The target is an antitoxin Xre/MbcA/ParS-like toxin-binding domain-containing protein from Neiella.

Target sequence: MDHYKSIFELARKVLGDRRLAESWMTTKLASLNNQTPEELLKSSANGHKELEGYLSNMLDVMCGAK

Starting minibinder: MSHKEIFERIKEKSPYAGRLFIKLGRELKKLVKKNPGETKKMLQTADFIQVIIVKYLGDEVWEKLASKYNIREFAELFDEVLDQ

In silico complex, binder last:
């Protein structure tokens, strides 16, 4: 199972746009200590779990309070 | 460049991204006002706004905003696009 592909598909669903998900994967982000999501996946054994948590948080934000 | 002008330029390039920009701005304001202890969510919401600005308007536009405003101030700038 390719962690990059899994995270990309999740980001695409949360952002609702393939091109924004591509940009998110390659943008240096303050919440990731100025690393890109792609860099975090390559550099950390727990990177994919951290990004799953990130995208879970953003799904909550995008859905608002129930 | 004002947040209203940023919004209009994003909307011109992608109506969807414009709607997402407004939604994320609304949610960031809510987090800052009602849930200031949710630091991760605030930073992550700002990250998504950054991605949109960088994608459609470029790094320089984002860098000027990030150098000028902390996250609370940045959230307040959305008043000019949300009050209407």
């Amino acid at each position: 199972m390719d962690h990059y592909k899994s995270i990309f598909e999740l980001a695409r669903k949360v952002l609702g746009d393939r091109r924004l998900a591509e940009s998110w994967m390659t943008t240096k982000l303050a919440s990731l200590n100025n690393q890109t999501p792609e860099e975090l996946l390559k550099s950390s054994a727990n990177g994919h779990k951290e990004l799953e948590g990130y995208l879970s948080n953003m799904l909550d934000v995008m859905c608002g309070a129930k | 460049m004002s947040h209203k002008e940023i919004f209009e330029r994003i909307k011109e390039k992608s109506p969807y991204a414009g709607r997402l920009f407004i939604k994320l701005g609304r949610e960031l304001k809510k987090l800052v006002k009602k849930n200031p202890g949710e630091t991760k969510k605030m930073l992550q919401t700002a990250d998504f706004i950054q991605v949109i600005i960088v994608k459609y308007l470029g790094d320089e536009v984002w860098e000027k905003l990030a150098s000028k405003y902390n996250i609370r101030e940045f959230a307040e700038l959305f008043d000019e696009v949300l009050d209407q």

All structures and changes in binding described here are computational predictions, unconfirmed by measurement.

Does Glu27→Asp + Phe48→Tyr make the starting binder better or worse?

Result: Much worse, by prediction, so the start remains the working design. Asp27, in helix 2, still rests on target Val61. Tyr48, in helix 3, meets the same target residues as Phe48: Val14, Leu15, Trp24, Tyr54 and Met58. A hydroxyl may be costly in this hydrophobic pocket, though the variant does not separate the two substitutions.

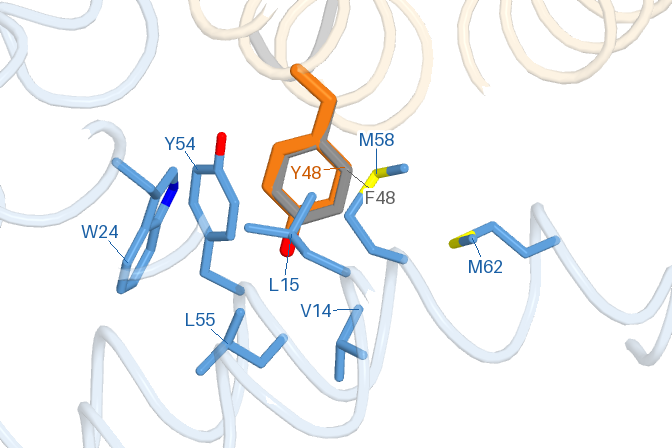
Phe48→Tyr near target Leu15, Trp24, Tyr54 and Met58, with the old side chain gray, the new one orange and target residues blue. Dashes in these pictures mark polar contacts in a single prediction; the text counts only contacts that most of the models share.

Would dropping Phe48→Leu + Lys55→Glu from the panel mean missing a better binder?

Result: No, it is predicted to bind about the same and is not kept. The smaller Leu48 reaches only target Leu15 and Met58. Lys55, in helix 3, lay against target Leu20, whereas Glu55 adds a salt bridge to target Arg19 and a hydrogen bond to Ser23. A loss and a gain may cancel, or both may be minor.

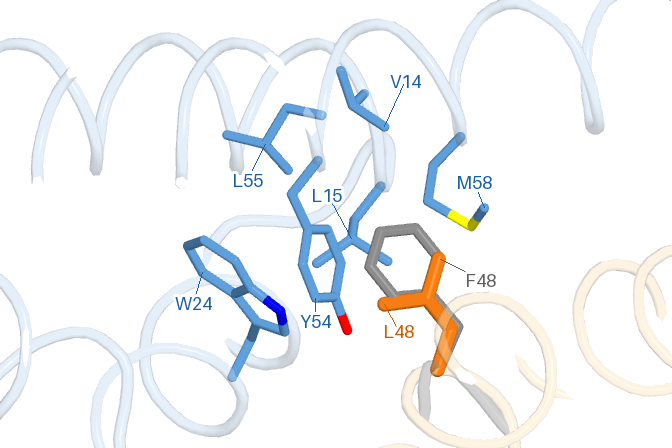
Phe48→Leu near target Val14, Leu15, Trp24 and Met58.

Does Leu20→Trp + Asp47→Trp weaken or strengthen the binder's grip?

Result: It is predicted to weaken it greatly. The complex cannot be modelled reliably, so the new contacts are unknown. Binder Leu20, in helix 2, touched target Met62, while Asp47, in helix 3, hydrogen-bonded to target Ser31 and Tyr54. Tryptophan cannot mimic that carboxylate, and either large ring could crowd the interface.

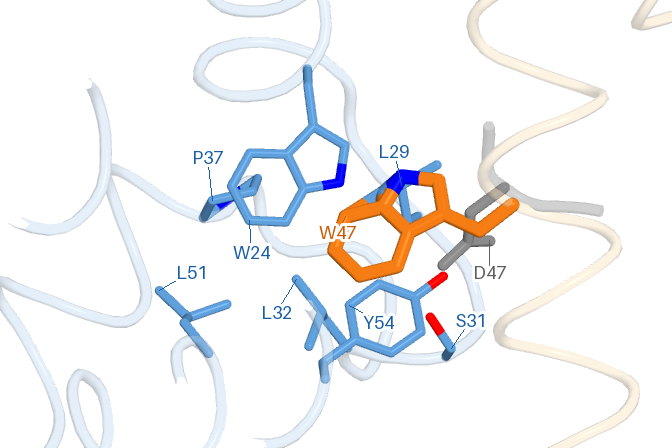
Asp47→Trp near target Leu29, Ser31 and Tyr54.

What does Thr45→Met + Phe48→Trp do to binding?

Result: It weakens predicted binding. Met45, in helix 3, leans on target Met58 and Val61, which threonine only grazed. Trp48 reaches target Met62 but loses Trp24, and binder Leu24, Lys41 and Gln44 give up some packing. The extra bulk may push the surfaces apart.

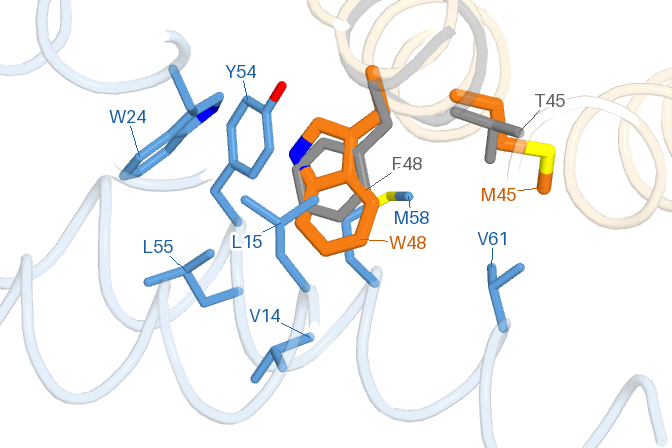
Thr45→Met + Phe48→Trp near target Trp24, Tyr54, Met58 and Val61.

Is the binder better or worse with Lys33→Arg + Val54→Glu?

Result: Better, by prediction, and this variant becomes the working design. Position 33, in helix 2, has no lasting target contact with either residue. Glu54, in helix 3, just brushes target Thr27, where valine had no stable contact, and binder Lys55 shifts from target Leu20 to Arg19. These small changes do not explain the gain.

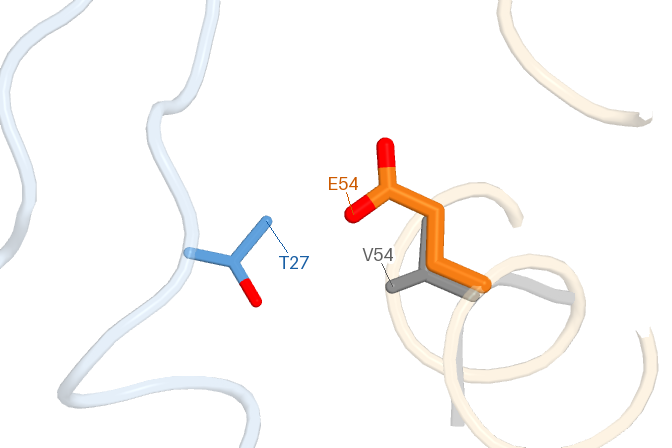
Val54→Glu near target Thr27.

Would leaving out Thr39→Lys + Lys40→Ile sacrifice an improvement?

Result: No, predicted binding is about the same, and the working design stands. Both positions are in helix 3. Residue 39 stays clear of the target and residue 40 only skims target Asn57, before and after, which may explain the tolerance.

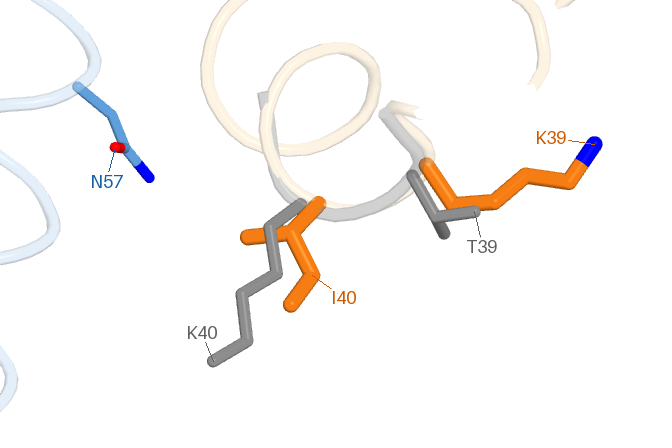
Thr39→Lys + Lys40→Ile near target Asn57.

Does Lys55→Glu + Leu77→Gly loosen or tighten the grip?

Result: It is predicted to tighten it, and both substitutions join the working design. Lys55 lay against the similarly charged target Arg19. Glu55 forms a salt bridge with it and also touches target Leu20 and Ser23. Binder Tyr56 now meets target Arg19 and Leu20, and Asp47 gains a hydrogen bond to the backbone of target Ala30.

Charge pairing is a plausible contributor, but Glu55 brought no gain earlier alongside Leu48. An indirect effect of Gly77, in helix 5 and like Leu77 out of contact with the target, cannot be excluded.

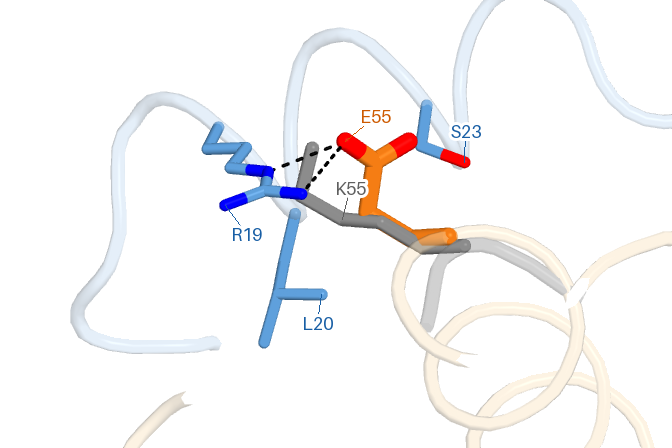
Lys55→Glu near target Arg19, Leu20 and Ser23.

How does Lys23→Arg + Lys30→Arg affect binding?

Result: Predicted binding holds steady, and neither is kept. Both helix 2 positions retain their positive charge and their roles. Arg23 lies against target Met62 and hydrogen-bonds to its backbone, while Arg30 only grazes target Gly64 and Ala65.

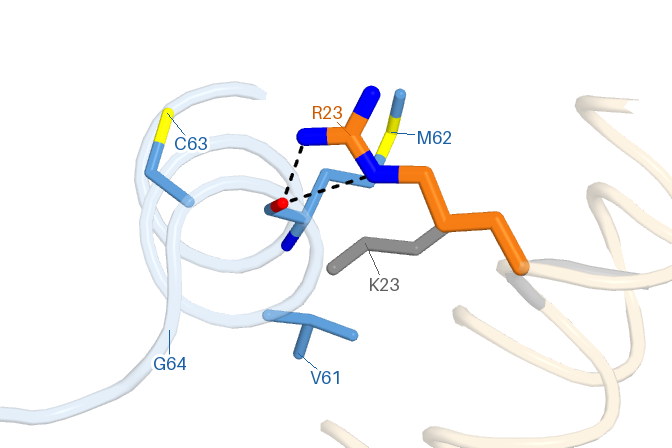
Lys23→Arg near target Val61, Met62 and Gly64.

Does Tyr16→Ala + Leu24→Pro give a better or a worse binder?

Result: A far worse one, by prediction. Ala16, in helix 2, loses tyrosine's packing on target Gly16 and Asp17 and its hydrogen bond to the Leu15 backbone. Pro24 still touches target Met62, but proline lacks the backbone NH a helix needs and may distort helix 2. Binder Lys41 and Gln44 also lose packing. Either substitution could be responsible.

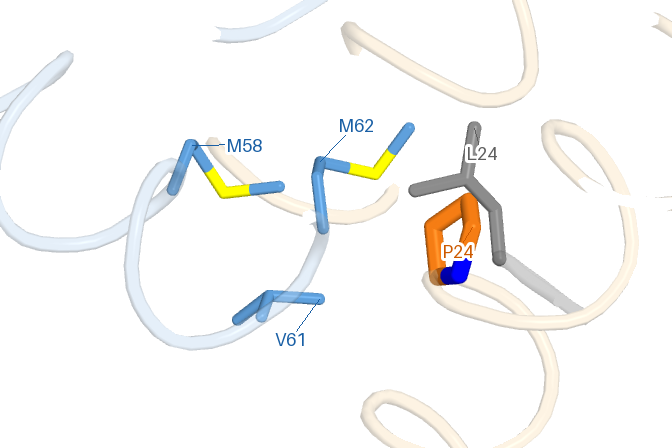
Leu24→Pro near target Met58, Val61 and Met62.

Would setting aside Glu27→Leu + Asp47→Tyr mean overlooking a better binder?

Result: No, predicted binding declines sharply, and no reliable bound arrangement emerges. Glu27 rested on target Val61, and Asp47 hydrogen-bonded to target Ser31, Tyr54 and the Ala30 backbone. This echoes the Trp47 variant and suggests that the site suits a small polar group, though neither aromatic residue was tried alone.

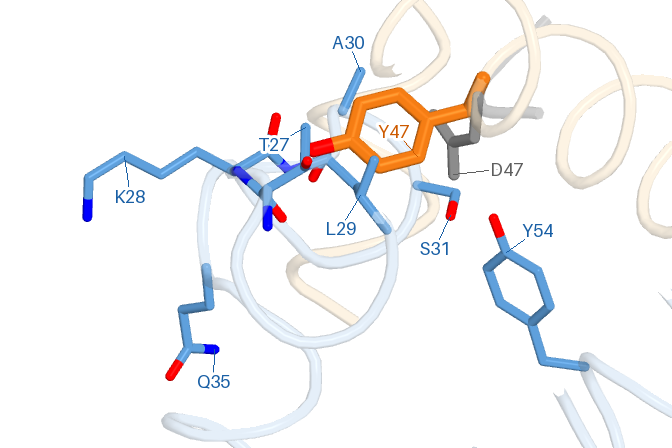
Asp47→Tyr, laid onto the working design's pose, near target Leu29, Ala30, Ser31 and Tyr54.

Is the grip weaker or stronger with Ile52→Val + Arg72→Pro?

Result: Neither; the predicted grip is essentially unchanged, and the variant is not kept. Val52, in helix 3, still reaches target Leu20 despite being shorter than isoleucine. Position 72, in helix 5, makes no lasting contact with either residue.

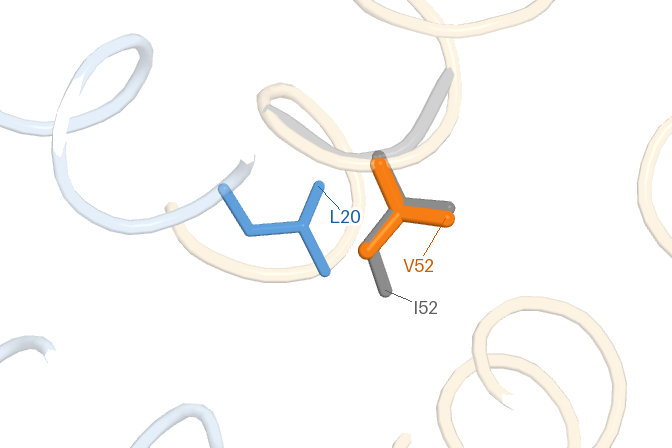
Ile52→Val near target Leu20.

What happens to binding with Thr45→Val + Glu55→Arg?

Result: Nothing notable is predicted, so the working design stands. Val45 packs against target Met58 and Val61 more fully than threonine. Arg55 still touches target Arg19 and Leu20, but a like-charge pairing replaces the salt bridge, and Tyr56 loses its contacts. Either the new packing compensates or the bridge is worth little.

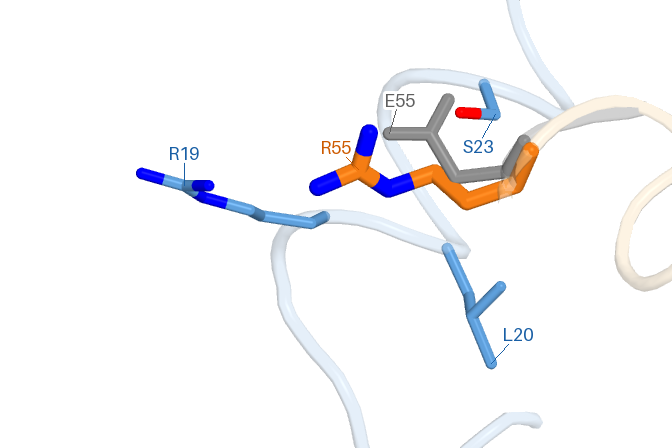
Glu55→Arg near target Arg19, Leu20 and Ser23.

Does Phe48→Tyr + Tyr56→Leu improve or impair the binder?

Result: It impairs predicted binding severely. Tyr48 stays in the pocket but loses phenylalanine's contact with target Leu55. Leu56, in helix 3, only brushes target Arg19, whereas tyrosine lay against Arg19 and Leu20. The preceding variant lost those Tyr56 contacts without a decline, so the hydroxyl at 48 is the likelier cause.

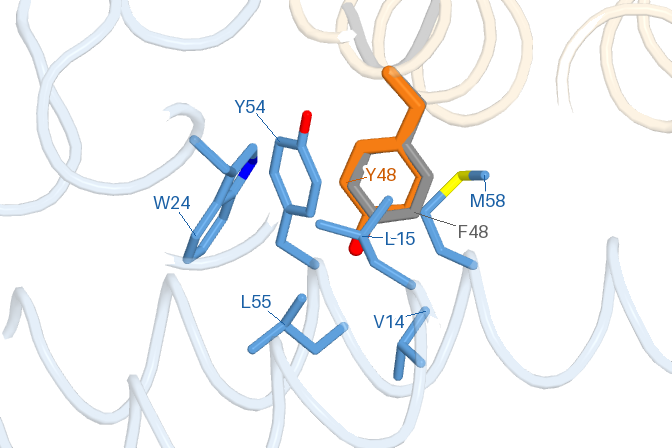
Phe48→Tyr near target Leu15, Trp24, Tyr54, Leu55 and Met58.

Would a panel without Leu20→Asp + Phe48→Tyr miss a better binder?

Result: No, predicted binding falls steeply, and the complex is too uncertain to assign contacts. Asp20 puts a charge where leucine touched the nonpolar target Met62, and Tyr48 again adds a hydroxyl to the pocket-filling ring. Both may be unfavorable, but their shares cannot be separated.

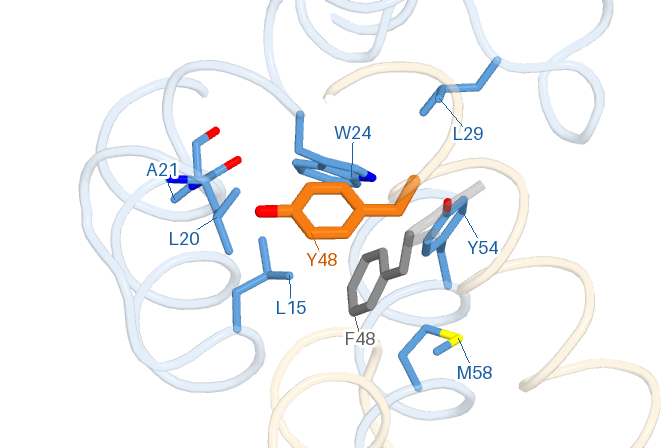
Phe48→Tyr, laid onto the working design's pose, near target Leu15, Trp24, Tyr54 and Met58.

Does Tyr16→Phe + Glu55→Leu weaken or strengthen the hold on the target?

Result: Neither, by prediction, and the variant is not kept. Phe16 still covers target Gly16 and Asp17 but cannot hydrogen-bond to the Leu15 backbone. Leu55 touches target Arg19 and Leu20 without a salt bridge, and Tyr56 loses its contacts. Neither polar interaction therefore appears essential.

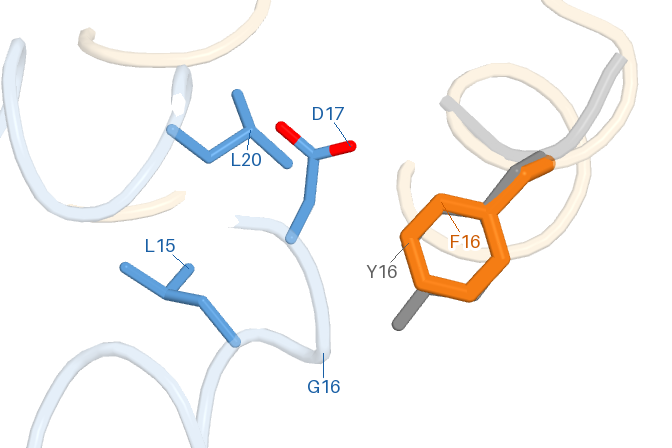
Tyr16→Phe near target Leu15, Gly16 and Asp17.

What does Lys41→Arg + Gln44→Ile do to binding?

Result: It weakens predicted binding. In helix 3, Arg41 keeps lysine's salt bridge to target Asp60 and packing on Val61, and now hydrogen-bonds to Asn57. Ile44 still meets target Tyr54 and Met58 but cannot make glutamine's hydrogen bond to Asn57. Binder Asp47 also loses its bond to target Ala30, and binder Leu20 its contact with Met62. Losing the glutamine may matter most, but that is not isolated.

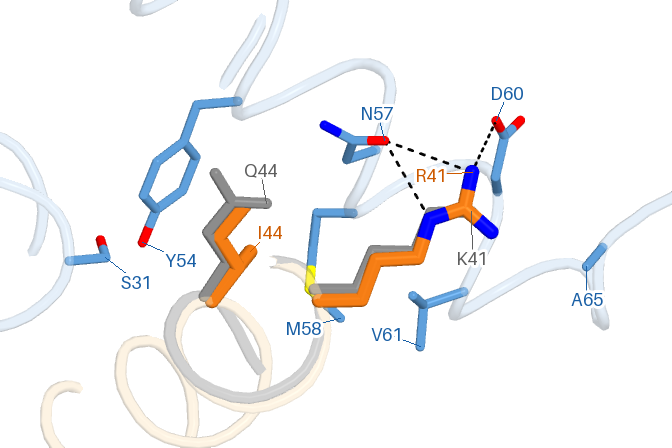
Lys41→Arg + Gln44→Ile near target Tyr54, Asn57, Met58, Asp60 and Val61.

Is the binder better or worse with Leu43→Ala + Phe48→Leu?

Result: Neither; it is predicted to stay comparable and is not kept. Ala43, in helix 3, only skims target Ser31, where leucine packed. Leu48 again reaches just target Leu15 and Met58, and Asp47 loses its bond to target Ala30. The pocket seems to accept a smaller side chain that remains nonpolar.

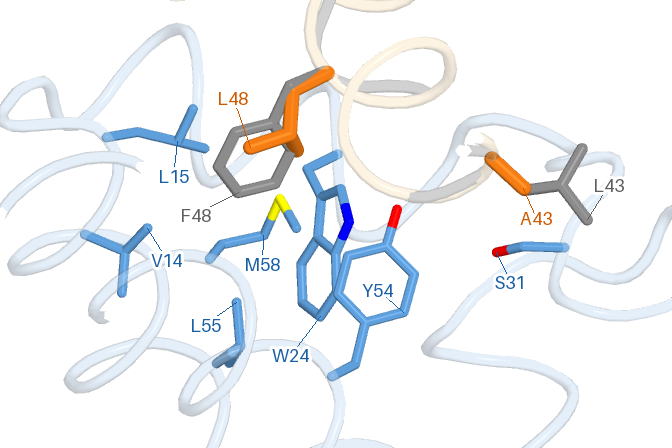
Leu43→Ala + Phe48→Leu near target Leu15, Trp24, Ser31 and Met58.

Would dropping Glu27→Gln + Val51→Phe sacrifice an improvement?

Result: No, predicted binding declines. Gln27 still rests on target Val61. Phe51, in helix 3, keeps valine's contacts with target Ser23, Trp24 and Thr27 and extends to Leu15 and Leu20. Some new hydrogen bonds form nearby, but binder Tyr16, Leu20 and Leu43 lose packing. The ring may displace the binder, although the lost charge at 27 could also contribute.

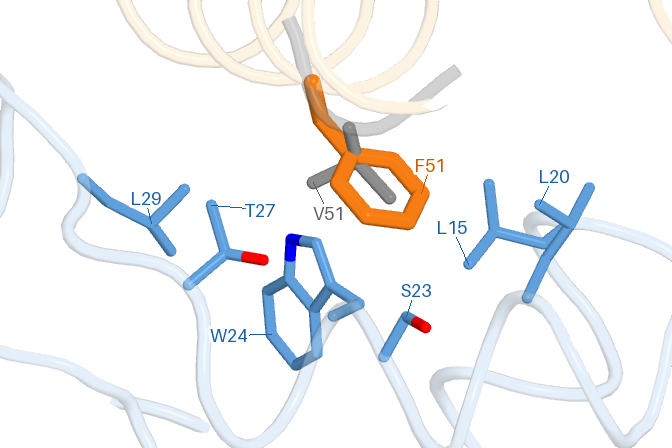
Val51→Phe near target Leu15, Leu20, Ser23, Trp24 and Thr27.

Does Phe48→Tyr + Glu54→Gln loosen or tighten the grip?

Result: It is predicted to loosen it greatly. Gln54 brushes target Thr27 just as glutamate did. Tyr48 again loses target Leu55, while binder Asp47 and Gln50 lose packing on target Tyr54 and Thr27, respectively. Every Tyr48 variant fares far worse whatever accompanies it, which strongly suggests that the pocket disfavors the hydroxyl.

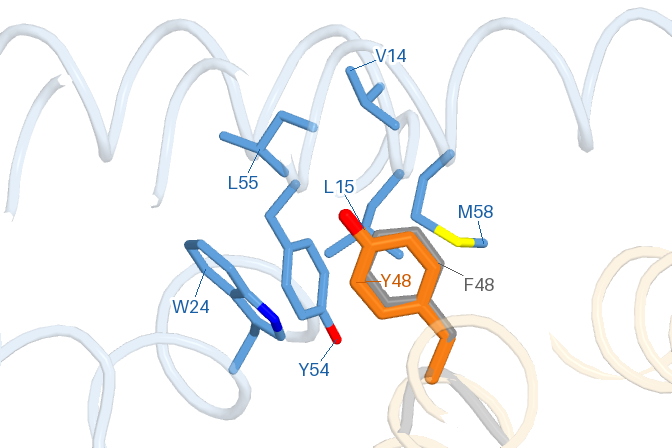
Phe48→Tyr near target Val14, Leu15, Trp24, Tyr54, Leu55 and Met58.

The best design overall carries Lys33→Arg + Val54→Glu + Lys55→Glu + Leu77→Gly. It is predicted to bind better than the start, with a confidently modelled interface.

Final sequence: MSHKEIFERIKEKSPYAGRLFIKLGRELKKLVRKNPGETKKMLQTADFIQVIIEEYLGDEVWEKLASKYNIREFAEGFDEVLDQ

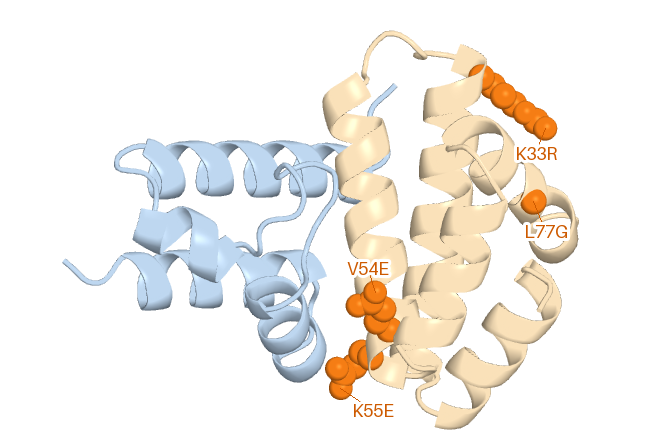
The whole final complex, with the target pale blue, the binder pale orange and side chains that differ from the start as orange spheres.

The predictions favor an interface centered on binder helix 3, although substitutions always came in pairs, so preferences at single positions are inferences. Position 48 suits phenylalanine, or leucine, in the hydrophobic pocket around target Leu15, Trp24 and Met58. Around it, the favored design keeps a compact Val51 against target Trp24, Asp47 hydrogen-bonded to target Ser31 and Tyr54, Gln44 bonded to target Asn57, and a positive residue at 41 facing target Asp60.

On helix 2, the predictions favor an aromatic ring at 16 over target Gly16 and Asp17, with leucines at 20 and 24 and lysine or arginine at 23 against target Met62. At the edge, glutamates at 54 and 55 each arrived with a predicted gain, but the Glu55 salt bridge to target Arg19 appears dispensable. Positions 39, 40, 43, 52 and 72 tolerate the changes tried.

The clearest thing to avoid is tyrosine at 48. The predictions also disfavor variants with tryptophan at 48, aromatic rings at 47 or 51, tryptophan or aspartate at 20, Arg41 with Ile44, or Ala16 with Pro24.